Designing a minibinder against a bacterial restriction endonuclease subunit S

The target is restriction endonuclease subunit S, possibly a single domain of it: MTDDLPFYIPDLWQWAKIKDILQINPRNSLENNLKVSFVPMLLIDNGYSGKHTDEVRLWKQVKNGFTHFKENDVGIAKITPCFENRKSTIFKNLRNGYGAGTTELHILRTYDDTILPQYLLAYIKSNLFIEKGKQNFIGVVGQQRIGRTYIENLYLPIPPLQEQQRIADQIDVIFTQLDAIISSLL

The starting minibinder is: MNEEKLKKFKEAAEAGESSDTLEKLFEEAVEDGGNDPLDLLAILAENGNPEAAIDIIFKFPHLIFR

Here is the predicted structure of the unmutated complex.
């Protein structure tokens, strides 16, 4: 544990570096004619929904030159302004369970029974994550992004799985309330 | 329930006060005021402060999940 952790956490929680508990930017090895989901940046919702849509492609069309992901991977747009607009999602309902998309994603894949994707996405949506990321942009104005090394060395607060679920559930309540308010204004 | 602490929190949320201010007032409203933390989180969401609500959940799980 370092002395400069982001905030105090309960005794049963632990801080862990992302690289120590998640797979970062994994690659798929699939048959060329498999239908998969293709998800460009435009099809990833910004804000708090955590949702996306897709287009169908053959794997051979998208296996090179794009970021790979599979069902339940968490995707984070790494480039301004998509990063600070919270273009992040859990990949769901992918054609045959796999996909590829914009090169401007960092993909975080959970190991079974360690980190819930819903909990991970909830933290990714937080101002704790977004504001620290903005302070660590690299590159030229208008093309600044979060580097892989930065993501690898970020500390994530890790509660027991039951607490991860409670946190994710409470954040879903907040998002549902916000969606209801926005809908009533339209 | 301490109505004074709740009122202070609600006014700060409506005014769009900083996350630091809202976090301190949240803690006071729960610990000193005995207010339901879930009601306070709903107030933040209703006033367009989802960032503060999310951060409070990560910073104060001991107040929210009892």
């Amino acid at each position: 544990m370092t002395d400069d952790l982001p905030f105090y956490i309960p005794d049963l929680w632990q801080w862990a570096k992302i690289k120590d508990i998640l797979q970062i930017n994994p690659r798929n090895s699939l048959e060329n004619n498999l239908k998969v989901s293709f998800v460009p940046m435009l099809l990833i919702d910004n804000g708090y929904s955590g949702k996306h849509t897709d287009e169908v492609r053959l794997w051979k069309q998208v296996k090179n030159g794009f970021t790979h992901f599979k069902e339940n991977d968490v995707g984070i747009a790494k480039i301004t302004p998509c990063f600070e607009n919270r273009k992040s999602t859990i990949f769901k309902n992918l054609r045959n369970g796999y996909g590829a998309g914009t090169t401007e994603l960092h993909i975080l894949r959970t190991y079974d029974d360690t980190i819930l994707p819903q909990y991970l996405l909830a933290y990714i949506k937080s101002n704790l994550f977004i504001e620290k990321g903005k302070q660590n942009f690299i590159g030229v104005v208008g093309q600044q992004r979060i580097g892989r090394t930065y993501i690898e060395n970020l500390y994530l607060p890790i509660p027991p799985l039951q607490e991860q679920q409670r946190i994710a559930d409470q954040i879903d309540v907040i998002f549902t309330q916000l969606d209801a308010i926005i809908s009533s204004l339209l | 329930m301490n109505e004074e602490k709740l009122k202070k929190f609600k006014e700060a949320a409506e005014a769009g006060e900083s996350s630091d201010t809202l976090e301190k007032l949240f803690e006071e409203a729960v610990e000193d005021g005995g207010n339901d933390p879930l009601d306070l989180l709903a107030i933040l969401a209703e006033n367009g402060n989802p960032e503060a609500a999310i951060d409070i959940i990560f910073k104060f799980p001991h107040l929210i999940f009892r």

All structures and binding outcomes here are computational predictions, and none has been measured.

1. The first variant carries D55N in helix 4 of the binder, and it comes out far behind the starting design in the prediction. The original D55 lies against target N127 and L128 and hydrogen bonds to the backbone of both. With N55, the model cannot place the binder reliably, so there are no new contacts to compare. Asparagine is almost the same size as aspartate, but it has no charge and replaces one accepting oxygen with a donating NH2 group. A reasonable inference is that this stretch of target backbone is best served by a carboxylate accepting its hydrogen bonds. D55 stays.

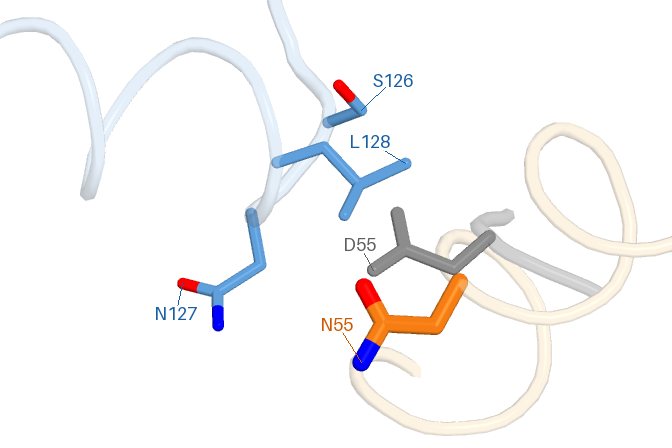
D55N is shown beside target S126, N127 and L128, with the old side chain in gray, the new one in orange and the target's residues in blue. Throughout, dashed lines are the polar contacts of just the one model drawn; the text follows the consensus of the predictions, so the two can differ.

2. E46Y, in binder helix 3, leaves the design about level with the start in the prediction. Both glutamate and tyrosine rest against target I181, and the aromatic ring finds no additional partner. Elsewhere, binder P50 loses contact with target Y48, and binder I57 with target I171. Trading a charged side chain for a large ring apparently brings no net benefit here, and the substitution is not kept.

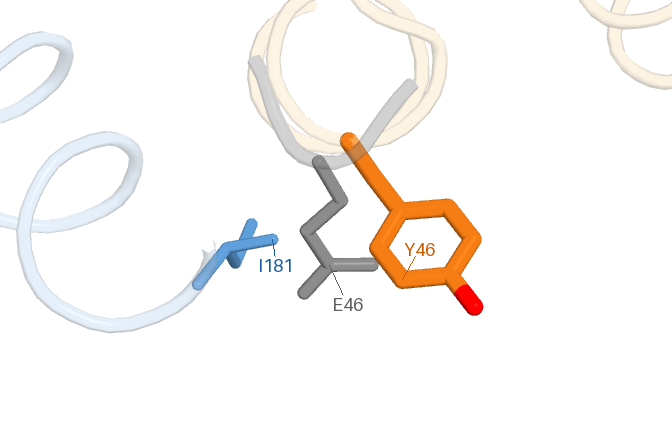
E46Y is shown with target I181.

3. With A45L, also in helix 3, predicted binding is essentially unchanged. The small alanine only grazes target I174, Q177, L178 and I181, whereas leucine makes firmer contact with I174 and Q177. Binder E51 also reaches target N127. Against that, binder L41 loses target Q170, A53 loses I174 and F65 loses E163. The larger side chain may simply redistribute contact across the interface, so the starting sequence remains the best design so far.

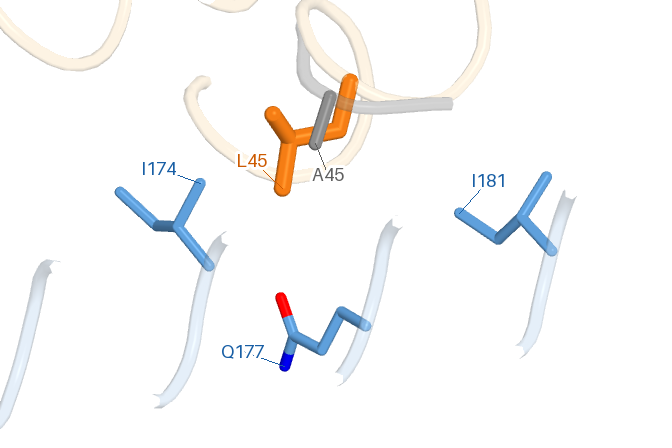
A45L is shown among target I174, Q177 and I181.

4. The next variant combines H62D and I64V in helix 5, and it is a better predicted binder than the start. H62 has no persistent contact with the target, while D62 touches P10 in a loop near the target's N-terminus. Neither isoleucine nor valine at binder position 64 makes a lasting contact, and binder F65 loses target E163. These small shifts do not clearly explain the gain, and because the substitutions arrive together, neither can take the credit. Both are carried forward in the new best design so far.

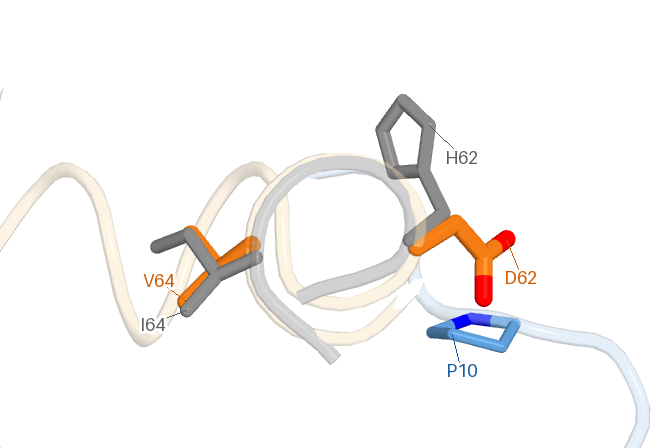
H62D and I64V are shown with target P10.

5. Pairing L38M in helix 3 with I57D in helix 4 puts the design far behind the best design so far in the prediction. Beforehand, binder L38 touches target Q170, and binder I57 sits against target I167 and Q170. Afterward, no trustworthy arrangement of the complex emerges. Leucine to methionine is usually a mild change, but aspartate at 57 would bring a charge up against a largely hydrophobic face of a target helix, where shedding water is costly. That makes I57D the likelier cause, although the pair does not separate the two effects. Neither is kept.

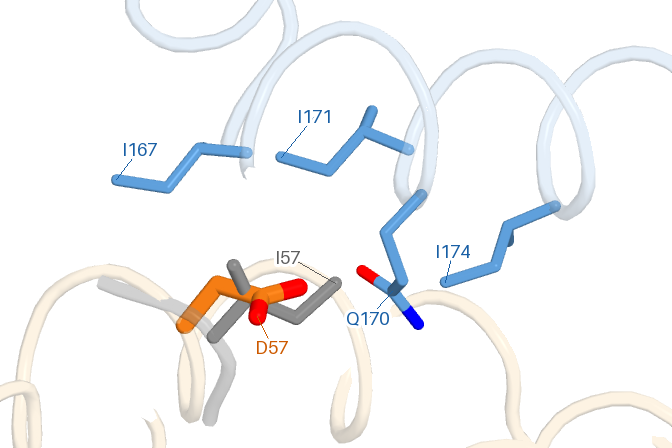
I57D is shown with target I167, Q170, I171 and I174.

6. E51D shortens an acidic side chain in helix 4, and the prediction has it roughly even with the best design so far. Binder E51 hydrogen bonds to target Y48 and touches N127. D51 preserves both interactions and adds a salt bridge to target R86. An extra ion pair looks attractive, but salt bridges near solvent often return little more than the cost of displacing water, which may be the case here. Either acid appears acceptable, and E51 remains.

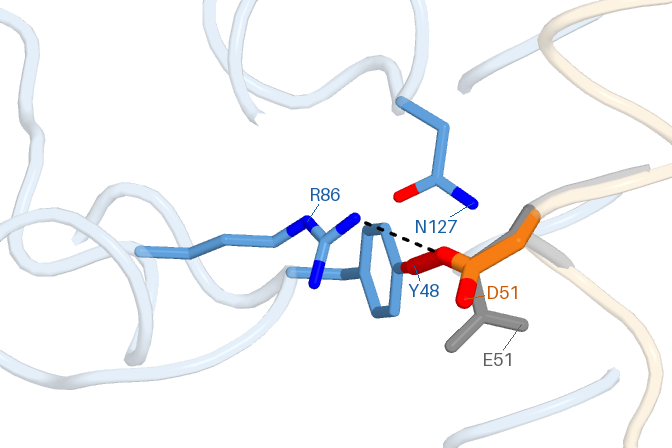
E51D is shown with target Y48, R86 and N127.

7. P50V, in helix 4, comes out ahead in the prediction. Valine contacts the same target residues as proline, Y48 and L178, and the neighboring binder E51 gains a salt bridge to target R86. The branched side chain may fit this hydrophobic spot more snugly, or removing the proline ring may let the backbone settle differently. The salt bridge alone is an unconvincing explanation, since D51 also reaches R86 without a predicted gain. V50 joins D62 and V64 in the best design so far.

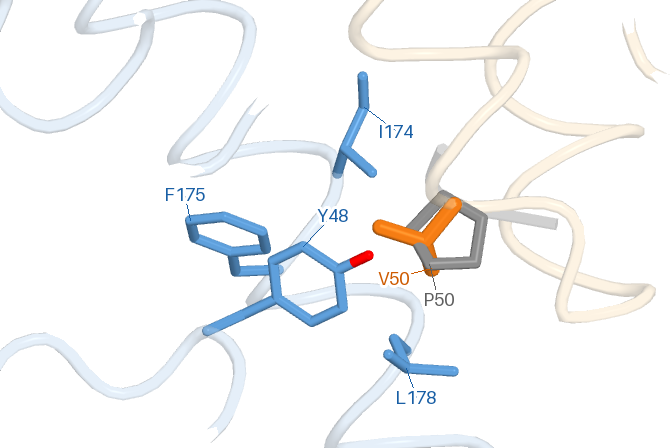
P50V is shown among target Y48, I174, F175 and L178.

8. A42P and E46R together, both in helix 3, make a poorer predicted binder. Binder A42 only brushes target Q177, and proline makes fuller contact with it. R46 lies against target I181 just as glutamate does. The contacts therefore offer no clear reason for the decline. Proline cannot donate a backbone hydrogen bond and may distort the helix, while arginine reverses the charge at 46. This variant alone cannot tell those possibilities apart, and both substitutions are dropped.

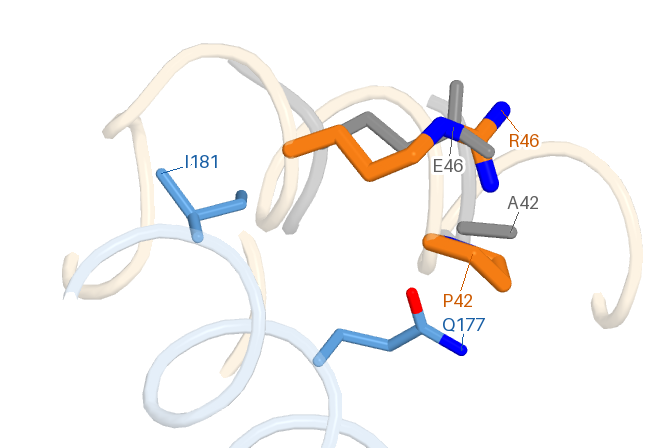
A42P and E46R are shown with target Q177 and I181.

9. The helix 3 substitution L41Q falls behind the best design so far in the prediction. Leucine rests against target Q170. Glutamine keeps that contact, forms a hydrogen bond to the same residue and also reaches target I174, but binder F58 loses its contact with target I171. The new hydrogen bond probably does not repay the cost of putting a polar amide beside a hydrophobic patch, and the shift at F58 may add to the penalty. L41 is retained.

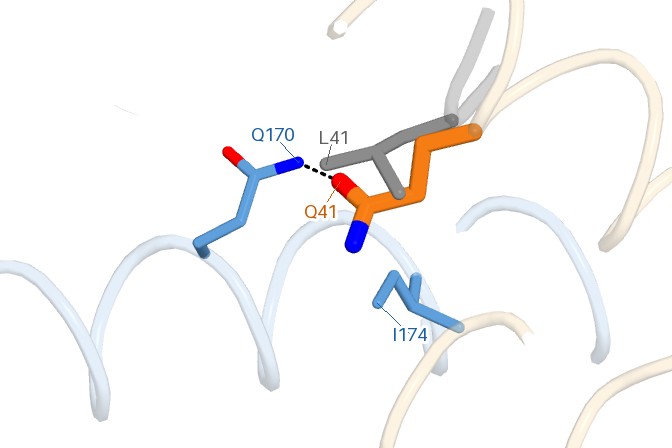
L41Q is shown with target Q170 and I174.

10. D39E, again in helix 3, makes no appreciable difference to predicted binding. Neither side chain holds a lasting contact with the target. The substitution keeps the negative charge and adds one methylene group at a position outside the interface, so there is little for the target to respond to. The best design so far keeps D39.

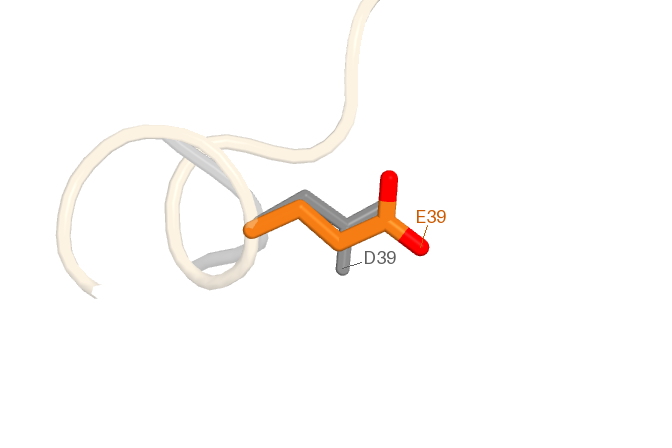
D39E is shown with no target residue close enough to be drawn.

11. With I57V in helix 4, the design is a better predicted binder. In the best design so far, binder I57 contacts target I167, Q170 and I171. Valine keeps the two isoleucines as partners and gives up Q170. It is still hydrophobic and beta-branched, only one carbon smaller, so it may relieve mild crowding against the target helix while preserving the nonpolar contact. A need for a compact nonpolar residue would also fit the result for the variant containing I57D. V57 is carried forward with V50, D62 and V64.

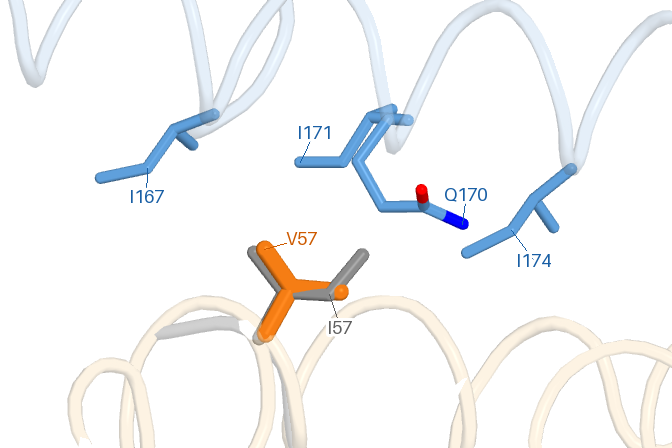
I57V is shown among target I167, Q170, I171 and I174.

12. I54L, one turn earlier in helix 4, comes out far behind in the prediction. Binder I54 nestles among target Y48, S126, I171 and F175. Leucine keeps all of these and adds K125, while binder V50 picks up target F175, so no lost contact explains the drop. The two side chains have essentially the same volume but branch at different carbons, which suggests that this pocket is sensitive to shape and that leucine fits only with some strain. I54 stays.

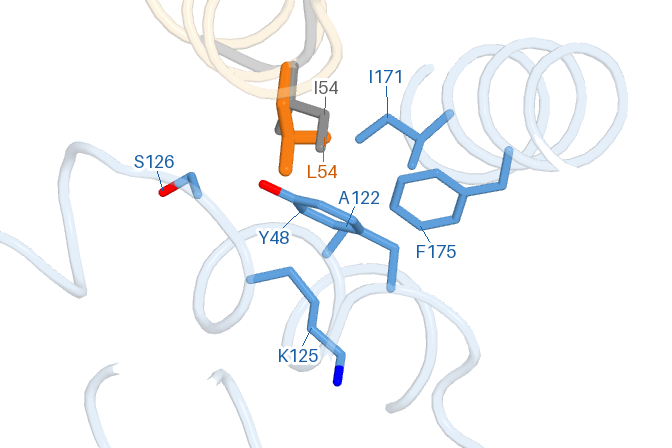
I54L is shown among target Y48, A122, K125, S126, I171 and F175.

13. Replacing the aromatic residue in helix 4 through F58L gives a much poorer predicted binder. Binder F58 fills a broad pocket formed by target Y119, A122, Y123, S126, L128, I167 and I171. Leucine makes only glancing contact with most of that lining and with target F7 and W13. Binder D55 also loses its hydrogen bond to the backbone of target L128. The smaller side chain probably leaves the pocket underfilled, and the disturbance seems to extend to the nearby polar anchor. F58 is retained.

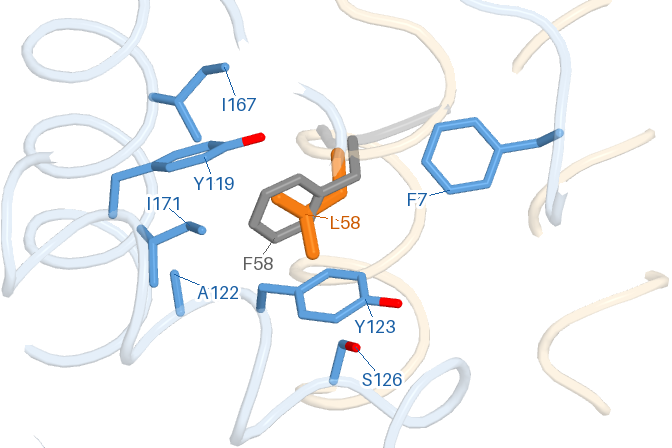
F58L is shown among target F7, Y119, A122, Y123, S126, I167 and I171.

14. E46R, now on its own, is about level with the best design so far in the prediction. Arginine touches target I181 as glutamate does, presumably through the nonpolar stem that both side chains have. Together with E46Y, this suggests that position 46 cares little about charge. It also points to A42P as the likelier cause of the decline in variant 8, though the binder has since acquired V57 and the comparison is not exact. E46 remains.

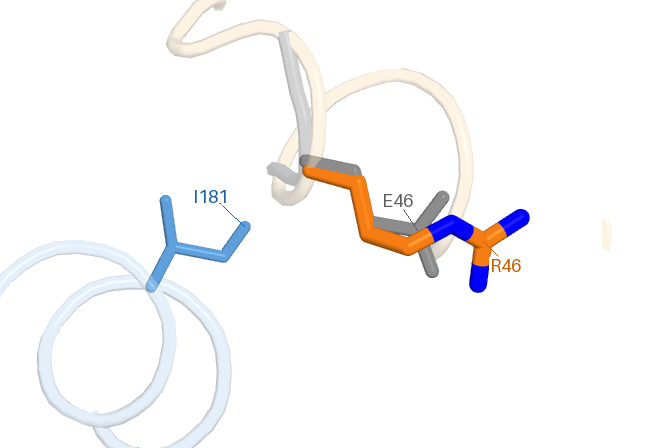
E46R is shown with target I181.

15. Combining E31Q in helix 2 with E46R in helix 3 leaves predicted binding about where it is. Binder position 31 has no sustained target contact as either glutamate or glutamine. R46 again rests against target I181, and binder A45 loses contact with target Q177. Since E46R alone also changes little, removing the charge at 31 appears to have little effect. Neither substitution is adopted.

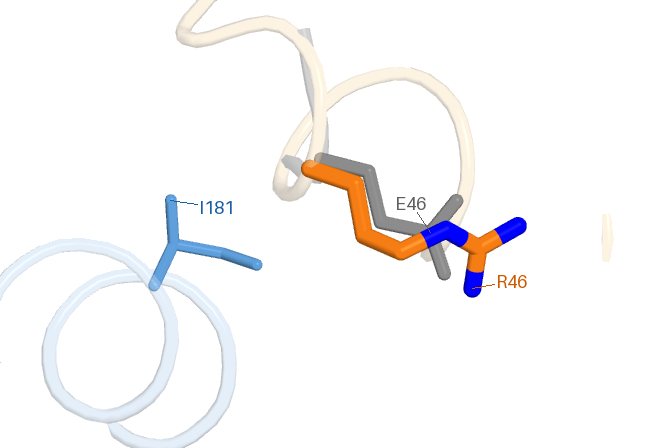
The E46R substitution of this variant is shown with target I181.

16. D55E, in helix 4, comes out behind the best design so far in the prediction. Glutamate still touches target L128, but it loses aspartate's contact with N127 and its hydrogen bonds to the backbone of both residues. Binder F58 also loses target S126, and K59 loses L128. New interactions, between binder V50 and target F175 and a hydrogen bond from binder E51 to target Y48, do not make up the difference. The extra methylene probably carries the carboxylate past its backbone partners. Taken with D55N, this implies that both charge and length matter, and D55 stays.

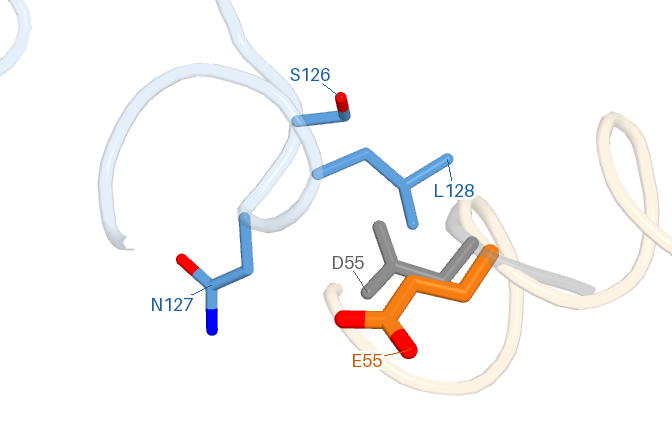
D55E is shown beside target S126, N127 and L128.

The best design overall is variant 11, which carries P50V, I57V, H62D and I64V. It is a far better predicted binder than the start, and its interface is modelled with confidence.

Its sequence is: MNEEKLKKFKEAAEAGESSDTLEKLFEEAVEDGGNDPLDLLAILAENGNVEAAIDIVFKFPDLVFR

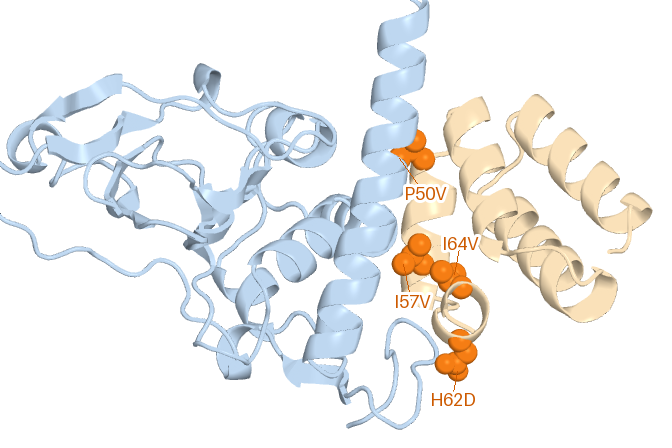
The whole final complex is shown with the target in pale blue, the binder in pale orange and the side chains that differ from the start as orange spheres.

For this target, the predictions favor an interface built on binder helix 4, with closely matched side chains. Position 58 does best with the aromatic phenylalanine in the pocket around target Y119, A122 and Y123, and position 54 with isoleucine among target Y48, S126, I171 and F175. Position 55 favors aspartate, whose short acidic side chain meets the backbone of target N127 and L128. Valine is preferred both at 57, against target I167 and I171, and at 50, against target Y48 and L178.

Around that core, the predictions favor leucine over glutamine at binder position 41 and accept either acid at 51 near target R86. Binder K59, P61 and F65 extend the modelled interface to target F7, P10, W13 and R166, but their importance is untested. D62 and V64 are favored as a pair, while positions 31, 39, 45 and 46 tolerate the substitutions tried.

The predictions argue against leucine at 54 or 58 and asparagine or glutamate at 55, and less certainly against a charge at 57 or proline at 42. Added contacts are a poor guide here on their own: the predictions favor side chains that match each site in shape, length and polarity.